Notebook: redesigning a minibinder against an acyl-CoA thioesterase

The target was an acyl-CoA thioesterase, possibly a single domain of it: MTPRQLELPRTRIPDLPLVDFTVQVEVQAMHINEAHHLAFTAIPVMLDQVRKAWFARHGMDEQHLDGAGVIVADLQAQYQSEAHLGETLRVDMMVADVGQRSCQLLYRVAESASGRMVARARTALVFFDYRNKQAVPVPACVLGLLGSTPE
The starting binder, a minibinder of 78 residues, was: GITLNVYEAGDKVVLEVIVDDGDFITVYIFSAELDPENEEVTFLYVDDDNDIYEVILTVEKDDDGEYVLVDAEAYDLD

Here is the predicted structure of the unmutated complex.
């Protein structure tokens, strides 16, 4: 296989056409950087929180999905405004795309009271056999979540 | 501009790429492995077609001790 030069996409993270799950998160001191604004690292922590809560709502643990687990392969966040200590953020999530061994999650982070857009984000999940260090097909239990809510 | 940060979080390495284009700031975060002997950072990336790649970055430390990207290659994960 000939190696390719990787170019990081500069495309805008799309708006969420629907919302599969929502969590509210209060901005706490651990989320704030030395300039008194939301640290870049706080968004990934919040996204992990939302994703894990989504699996848990369905009685699932992302590390025990029919013998596989989830690796977050890449995360892209686009910041549009600041958030401050004590604000409540609404984090909306949806499943965007499902590949053979991966899926994409989209997120919208907004200040809950005002609707002020704080950030948009995307994570790519790879379903992985940790013992063999090998990506595996999306587990059946996960595919069951991704089916249409009304049937 | 592009800023590259590589730092340790427990037994993992985090690669953080910050792109500021004036309209908004985009941050890419990867759970990575750092090989300091070969000056390489390795992580997984999933493209728009859901193809999974192992990406290997060649990095150098600048005079301030910050990592600077020298090269990037991507290999199909199989």
């Amino acid at each position: 296989m000939t190696p390719r030069q990787l170019e990081l996409p500069r495309t805008r993270i799309p708006d969420l056409p629907l919302v599969d799950f929502t969590v509210q998160v209060e901005v706490q001191a651990m989320h704030i950087n030395e300039a008194h604004h939301l640290a870049f690292t706080a968004i990934p922590v919040m996204l992990d929180q939302v994703r894990k809560a989504w699996f848990a709502r369905h009685g699932m643990d992302e590390q025990h999905l029919d013998g596989a687990g989830v690796i977050v392969a890449d995360l892209q966040a686009q910041y549009q405004s600041e958030a401050h200590l004590g604000e409540t953020l609404r984090v909306d999530m949806m499943v965007a795309d499902v590949g053979q061994r991966s899926c994409q999650l989209l997120y919208r982070v907004a200040e809950s009271a005002s609707g002020r857009m704080v950030a948009r984000a995307r994570t790519a999940l790879v379903f992985f056999d940790y013992r063999n260090k090998q990506a595996v097909p999306v587990p059946a239990c996960v595919l069951g979540l991704l089916g249409s809510t009304p049937e | 501009g592009i800023t590259l940060n590589v730092y340790e979080a427990g037994d993992k390495v985090v690669l953080e790429v910050i792109v500021d284009d004036g309209d908004f700031i985009t941050v890419y975060i990867f759970s990575a492995e750092l090989d300091p002997e070969n000056e390489e950072v390795t992580f997984l990336y999933v493209d728009d077609d859901n193809d999974i790649y192992e990406v290997i970055l060649t990095v150098e430390k600048d005079d301030d001790g910050e990592y600077v990207l020298v090269d990037a290659e991507a290999y199909d994960l199989d």
Every structure and every outcome below was computed by a structural model, not measured; the effects are likely, but none has been verified.

Trial 1. Entry type: variant. Change: V46K with A74Q. Predicted verdict: destabilizing for binding. The baseline stayed as it was. V46, in the binder's strand 4, had packed against target residues S102 and A124, while its backbone hydrogen-bonded to D74. A74, in strand 6, had paired backbone to backbone with the target's R4. The model settled on no reliable placement for the double mutant, so the new contacts are unknown. A likely reason is that lysine put a charge where a small nonpolar side chain had sat, but A74Q may have contributed.

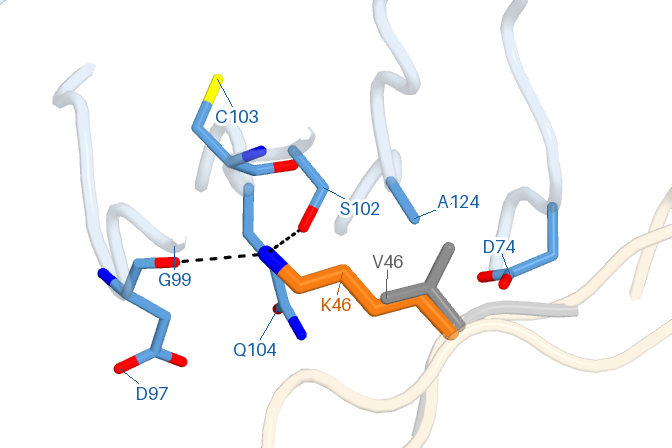
V46K, with the old side chain in gray, the new one in orange and target residues, including D74, S102 and A124, in blue. Dashes in these pictures mark polar contacts in a single prediction; the description keeps to bonds found in a majority of the models.

Trial 2. Relative to the baseline, F24Q was predicted not to alter the association with the target to any real degree, and it was not carried forward. F24 sits in a loop of the binder, where its ring had rested on the target's R12 and Q78. Q24 kept Q78, gave up R12 and gained a hydrogen bond to Q80. Elsewhere, the binder's Y28 picked up a hydrogen bond to the backbone of R10, and Y45 lost its packing on L6. The polar contact gained probably made up for the aromatic packing lost.

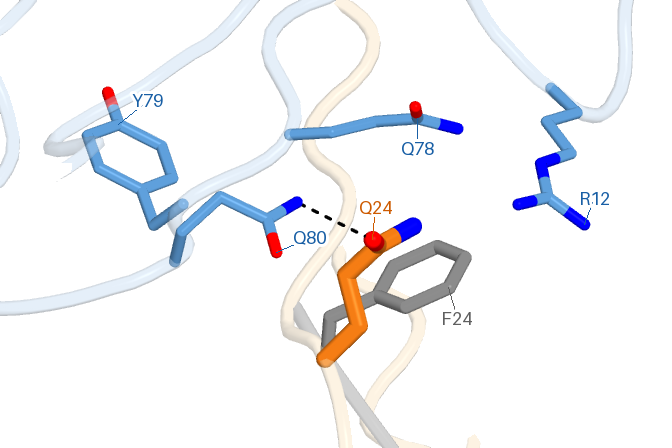
F24Q beside target residues R12, Q78, Y79 and Q80.

Trial 3. Once I29F and I52F were made together, the interaction with the target was predicted to be strengthened, and this double mutant became the new baseline. I29, in strand 3, had packed on the target's P44 and L75. F29 kept both, along with the backbone pairing to L75, and reached F40 and T41 as well. At position 52, in strand 5, the phenylalanine touched the same residues as the isoleucine had: R101, S102 and V126. The larger aromatic side chain at 29 plausibly covered more of the target's nonpolar surface, though the trial did not separate the two mutations.

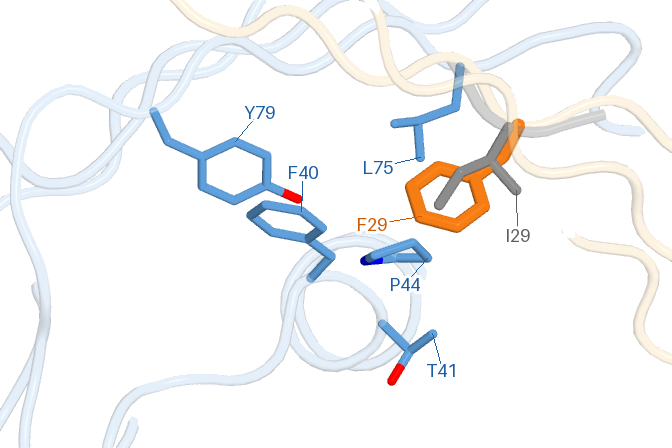
I29F beside target residues F40, T41, P44, L75 and Y79.

Trial 4. In the F43V, F52Y variant, the binder's hold on the target was predicted to be far weaker, so the baseline was kept. F43, in strand 4, had only a light contact with the target's L6. F52 had packed on R101, S102 and V126. The model could not place the variant dependably, which leaves no new contacts to compare. F43V removed bulk and F52Y added a polar hydroxyl to the ring; the contacts do not show which mattered.

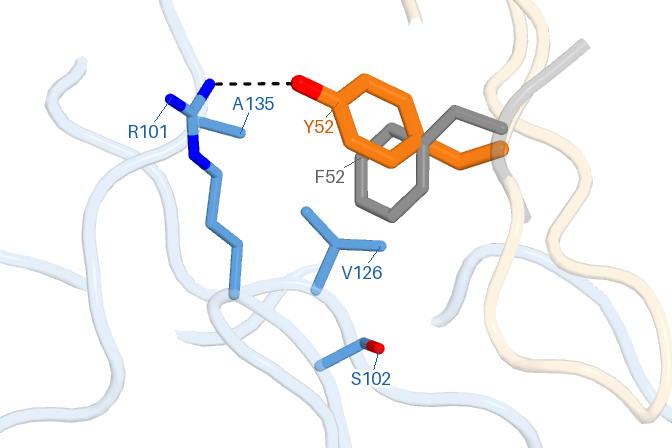
F52Y beside target residues R101, S102, V126 and A135.

Trial 5. If I25T were tested, it should come out about level with the baseline, according to the prediction; it was not adopted. I25, in strand 3, lay close to the target's F40, A77, Q78 and Y79 without pressing firmly on any of them. T25 stayed near the last three and drew away from F40. The backbone of the binder's A72 also lost a hydrogen bond to Q5. Threonine is smaller and more polar than isoleucine, but there was probably little packing here to lose.

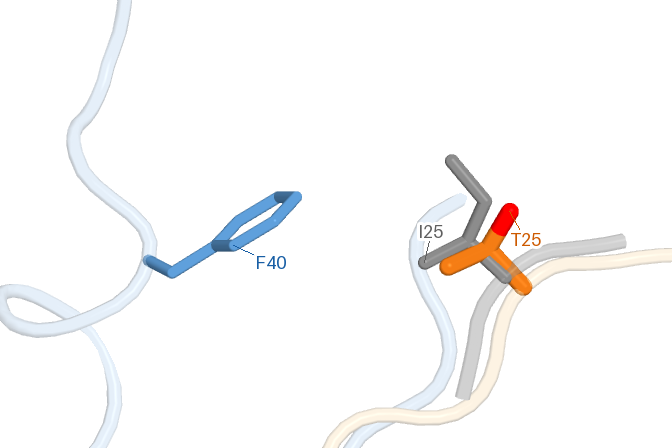
I25T beside target residue F40.

Trial 6. The pair Y28L and F30H was likely a setback, by the model's reckoning, and the baseline did not change. Both residues are in strand 3. Y28 had packed on the target's L8, P9 and Q76 and hydrogen-bonded to the backbone of P9; L28 kept only the packing on P9 and Q76. F30 had packed on D74, and H30 added hydrogen bonds to D74 and to the backbone of A73. Several neighbors shifted too: V46 lost its backbone hydrogen bond to D74 but packed on V126, A72 lost its bond to Q5, I2 reached L8, and D48 reached R122. Leucine has no hydroxyl with which to replace the tyrosine's hydrogen bond, which may explain part of the loss, although F30H was never tried alone.

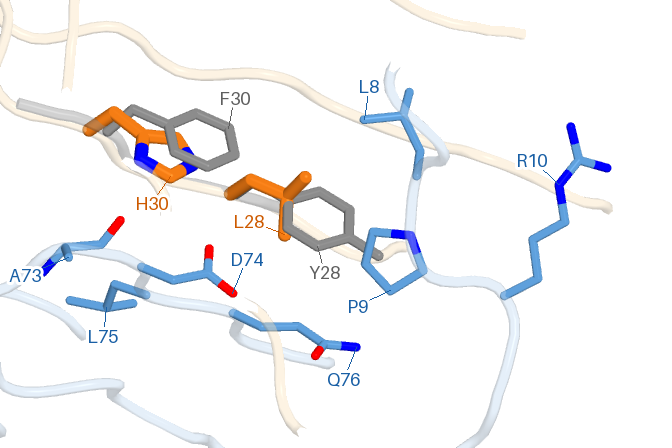
Y28L and F30H beside target residues that include L8, P9, A73, D74 and Q76.

Trial 7. Entry type: variant. Change: V19G with F43R. Predicted verdict: strongly destabilizing for binding. The baseline held. V19, in strand 2, had lain lightly against the target's R10, and F43 lightly against L6. No trustworthy placement came out for the variant, so its contacts cannot be read. Glycine removed a side chain, and arginine put a positive charge in place of a nonpolar ring near a leucine. Either could have hurt, and the trial cannot divide the blame.

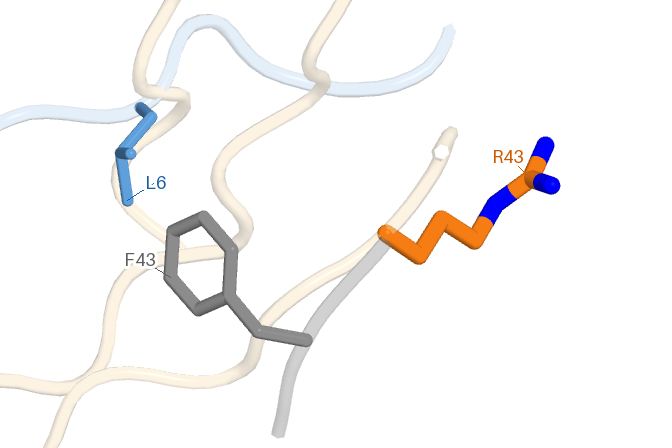
F43R, laid onto the earlier design's pose, beside target residue L6.

Trial 8. Relative to the baseline, E16M was predicted to strengthen the association with the target, and it was carried forward as the new baseline. Position 16 is in strand 2, at the edge of the target's F40 and T41. Glutamate and methionine both made only slight contact with those two residues, so the contact record alone does not account for the gain. A reasonable inference is that an uncharged, nonpolar side chain suits the neighborhood of F40 better than a negative charge does. This was a single mutation, so the predicted gain belongs to it.

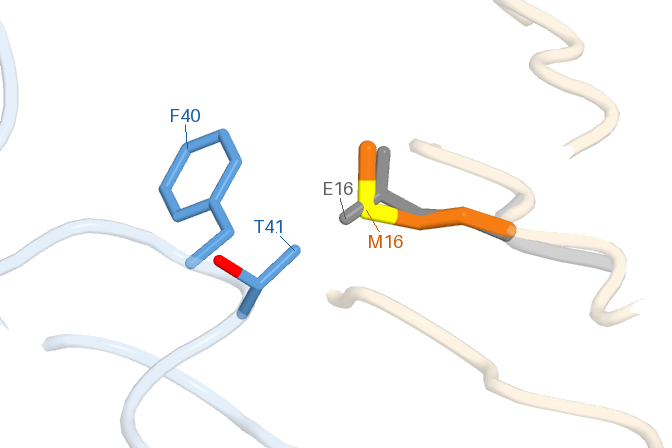
E16M beside target residues F40 and T41.

Trial 9. Once D21E, I25H and F29S were made, the interaction with the target was predicted to be undermined, and the baseline stayed in place. D21, in a loop, had been lightly in touch with the target's R10, and E21 was no different. H25 kept the backbone pairing with Y79 that I25 had made. The clearest change was at position 29, where serine still paired with L75 and packed on it but lost T41 and P44. M16 now packed on T41. Serine is probably too small to fill the space left by phenylalanine, though the other two mutations were not ruled out.

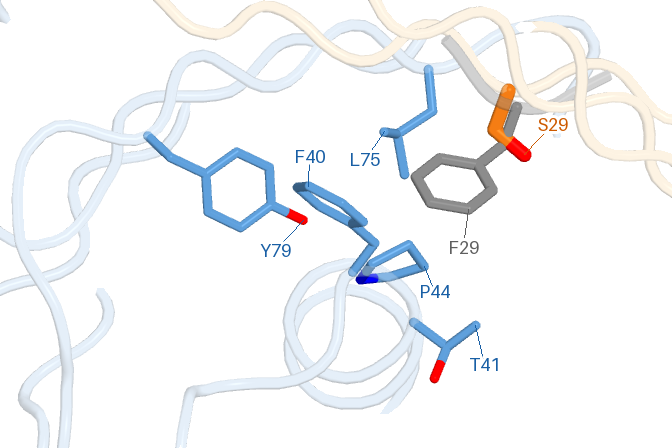
F29S beside target residues F40, T41, P44, L75 and Y79.

Trial 10. In the D48E, E73D variant, the binder's hold on the target was predicted to be essentially unchanged, and the baseline was retained. D48, in a loop, had been near the target's D97, Q104 and R122; E48 stayed near them and also came close to P9. In strand 6, E73 and D73 both packed on P3. Each mutation kept the negative charge and altered only the length of the side chain, which fits the small predicted effect.

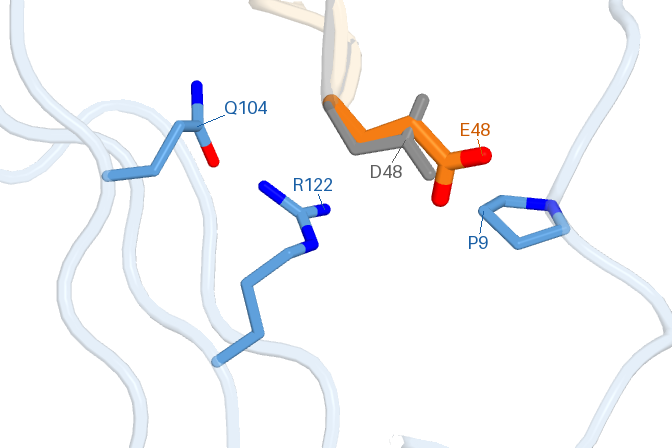
D48E beside target residues P9, Q104 and R122.

Trial 11. If D47E were tested, it should fall far behind the baseline, the model suggested, so it was set aside. D47 is in strand 4, where its backbone had hydrogen-bonded to the target's Q104. E47 instead formed a salt bridge with R4. Its neighbors fared poorly: Y45 lost its packing on D74, and V46 lost both its backbone hydrogen bond to D74 and its packing on A124. New packing appeared from Y7 and M16 onto T41 and from D49 onto G99. The added salt bridge apparently did not compensate for the contacts lost along strand 4.

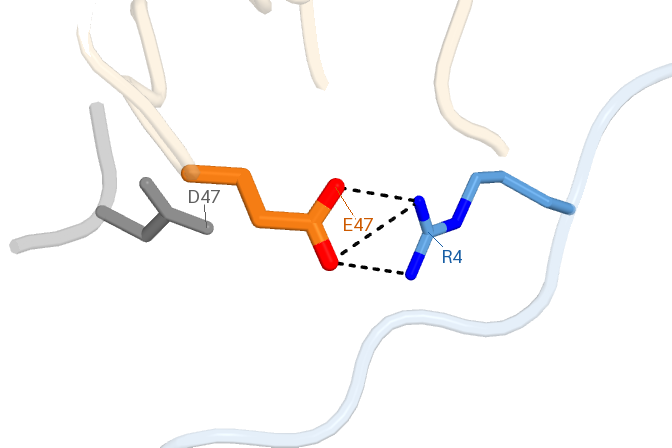
D47E beside target residue R4.

Trial 12. The combination F30M, A72I and E73W was likely a large setback, as predicted, and the baseline did not move. F30 had packed on the target's D74, whereas M30 came only loosely near A73. In strand 6, A72 had brushed R4, Q5 and L6, and I72 packed on L6; E73 had packed on P3, and W73 spread over P3, R4 and Q5. L44 also reached V126, and D71 hydrogen-bonded to Q5. More contact in strand 6 did not bring a better prediction. The loss at position 30 may have counted, but the contacts do not explain so large a drop.

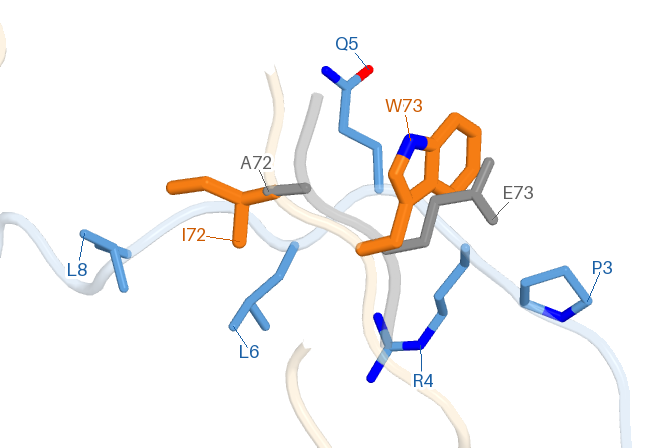
E73W and A72I beside target residues P3, R4, Q5, L6 and L8.

Trial 13. Entry type: variant. Change: F29V with V46E. Predicted verdict: strongly destabilizing for binding. The baseline was unchanged. F29 had packed on the target's T41, P44 and L75 and paired with the backbone of L75. V46 had packed on A73 and A124, with its backbone hydrogen-bonded to D74. The variant's placement was too uncertain to read. Valine is smaller than phenylalanine, and glutamate brought a charge to a nonpolar spot; both changes are plausible causes, and they were not separated.

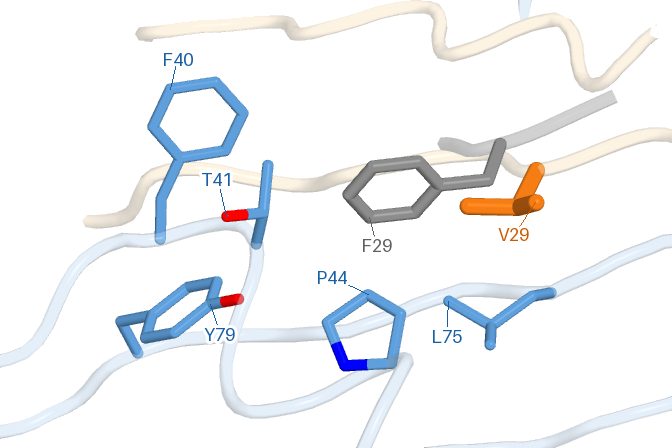
F29V beside target residues F40, T41, P44, L75 and Y79.

Trial 14. Relative to the baseline, V27L with A72Y was predicted to weaken the association with the target severely, and neither mutation was kept. V27, in strand 3, had packed on the target's F40 and Y79 and paired with the backbone of A77, and L27 did the same. Y72 packed on L6, which A72 had only grazed. Meanwhile F29 lost T41, and Y75 lost M1. These modest losses do not account for the size of the predicted drop.

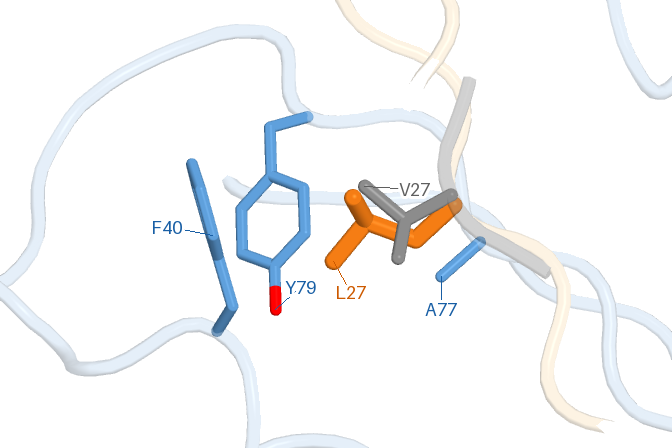
V27L beside target residues F40, A77 and Y79.

Trial 15. Once V19I, N50H and V55I were made, the interaction with the target was predicted to be strengthened, and the triple mutant became the new baseline. V19 had held no lasting contact, while I19 packed on the target's R10. In strand 5, N50 had hydrogen-bonded to D97, S102 and Q104 and packed on G99. H50 gave up Q104 but kept D97 and S102, added a bond to the backbone of D97, and packed on both D97 and G99. V55 and I55 both packed on L6. Y7 gained T41 and L44 gained V126, while V46 lost A73 and the backbone of D47 lost Q104. The larger side chains at 19 and 50 probably helped, but credit cannot be divided among the three.

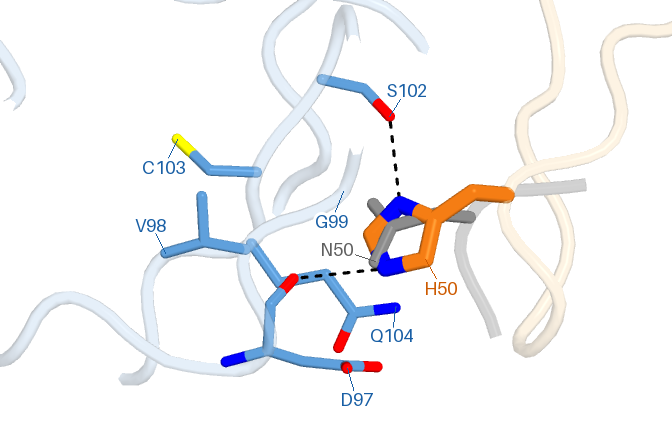
N50H beside target residues that include D97, G99, S102 and Q104.

Trial 16. In the D21E, Y53V variant, the binder's hold on the target was predicted to be stronger, and it replaced the baseline. D21 had only skimmed the target's R10; E21 formed a salt bridge with it. Y53, in strand 5, had no stable contact in the baseline, and V53 packed on R4. D47 also formed a salt bridge with R4, D76 paired backbone to backbone with T2, and F52 exchanged S102 for A135. The new pairings of opposite charges are a likely source of the gain, though the two mutations were not tested apart.

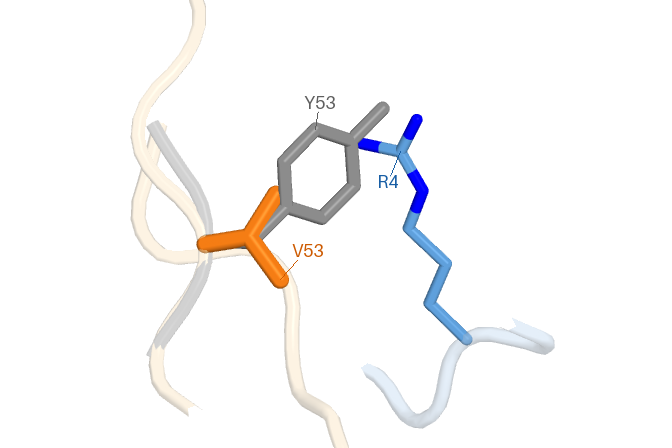
Y53V beside target residue R4.

Trial 17. If I25T and D47E were tested together, they should come out about level with the baseline, on the model's estimate, and the baseline was kept. I25 had packed on the target's F40 and paired with the backbone of Y79; T25 was left with only loose contacts around F40, A77, Q78 and Y79. D47 and E47 both formed the salt bridge with R4. F52 regained S102, and D76 lost its pairing with T2. Keeping the negative charge opposite R4 probably helped limit the effect.

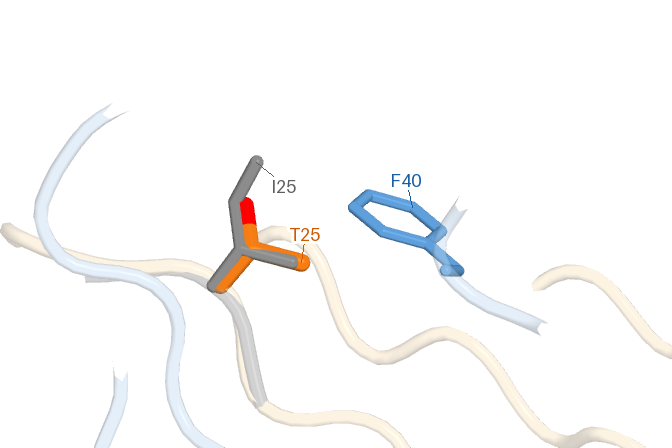
I25T beside target residue F40.

The best design overall was therefore the one from trial 16. It carried E16M, V19I, D21E, I29F, N50H, I52F, Y53V and V55I, and it was predicted to bind far better than the starting design: GITLNVYEAGDKVVLMVIIDEGDFITVYFFSAELDPENEEVTFLYVDDDHDFVEIILTVEKDDDGEYVLVDAEAYDLD

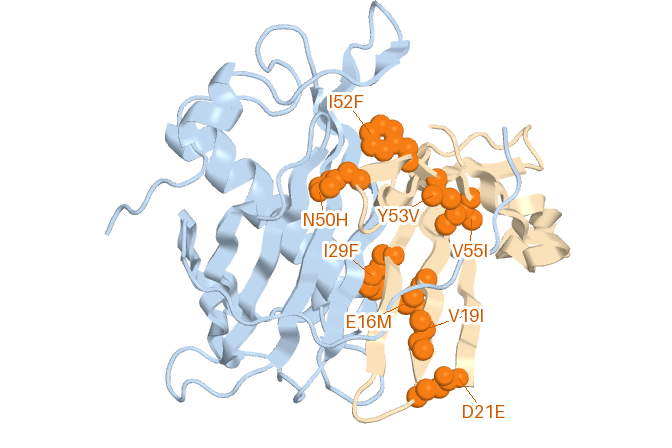
The whole final complex, with the target in pale blue, the binder in pale orange and the side chains that differ from the start as orange spheres.

For this target, the predictions favored a binder whose strand 3 lies along F40, T41, P44 and L75 with a large aromatic side chain at position 29. Phenylalanine came in with a gain, and the variants carrying serine or valine there fell back, though always alongside other mutations. Position 16, near F40, favored methionine over glutamate, the clearest single gain. Position 46 appeared to want a small nonpolar residue, since both variants that put a charge there did worse. Y28, F30 and F43 are best left alone, because every combination that altered them lost ground.

Around the edges, polar and charged partners looked useful: an acidic residue at 21 facing R10, another at 47 facing R4, and histidine at 50 near D97 and S102. Glutamate at 47 deserves caution, as it was predicted to be very harmful in one background and harmless in a later one alongside I25T. Phenylalanine at 52 was part of a gain, and tyrosine there part of a large loss. Positions 24 and 25 tolerated a polar substitution, and 48 and 73 tolerated a swap between acidic residues. Bulky replacements at 72 appeared only in variants that did far worse, so extra contact there should not be taken as a benefit in itself.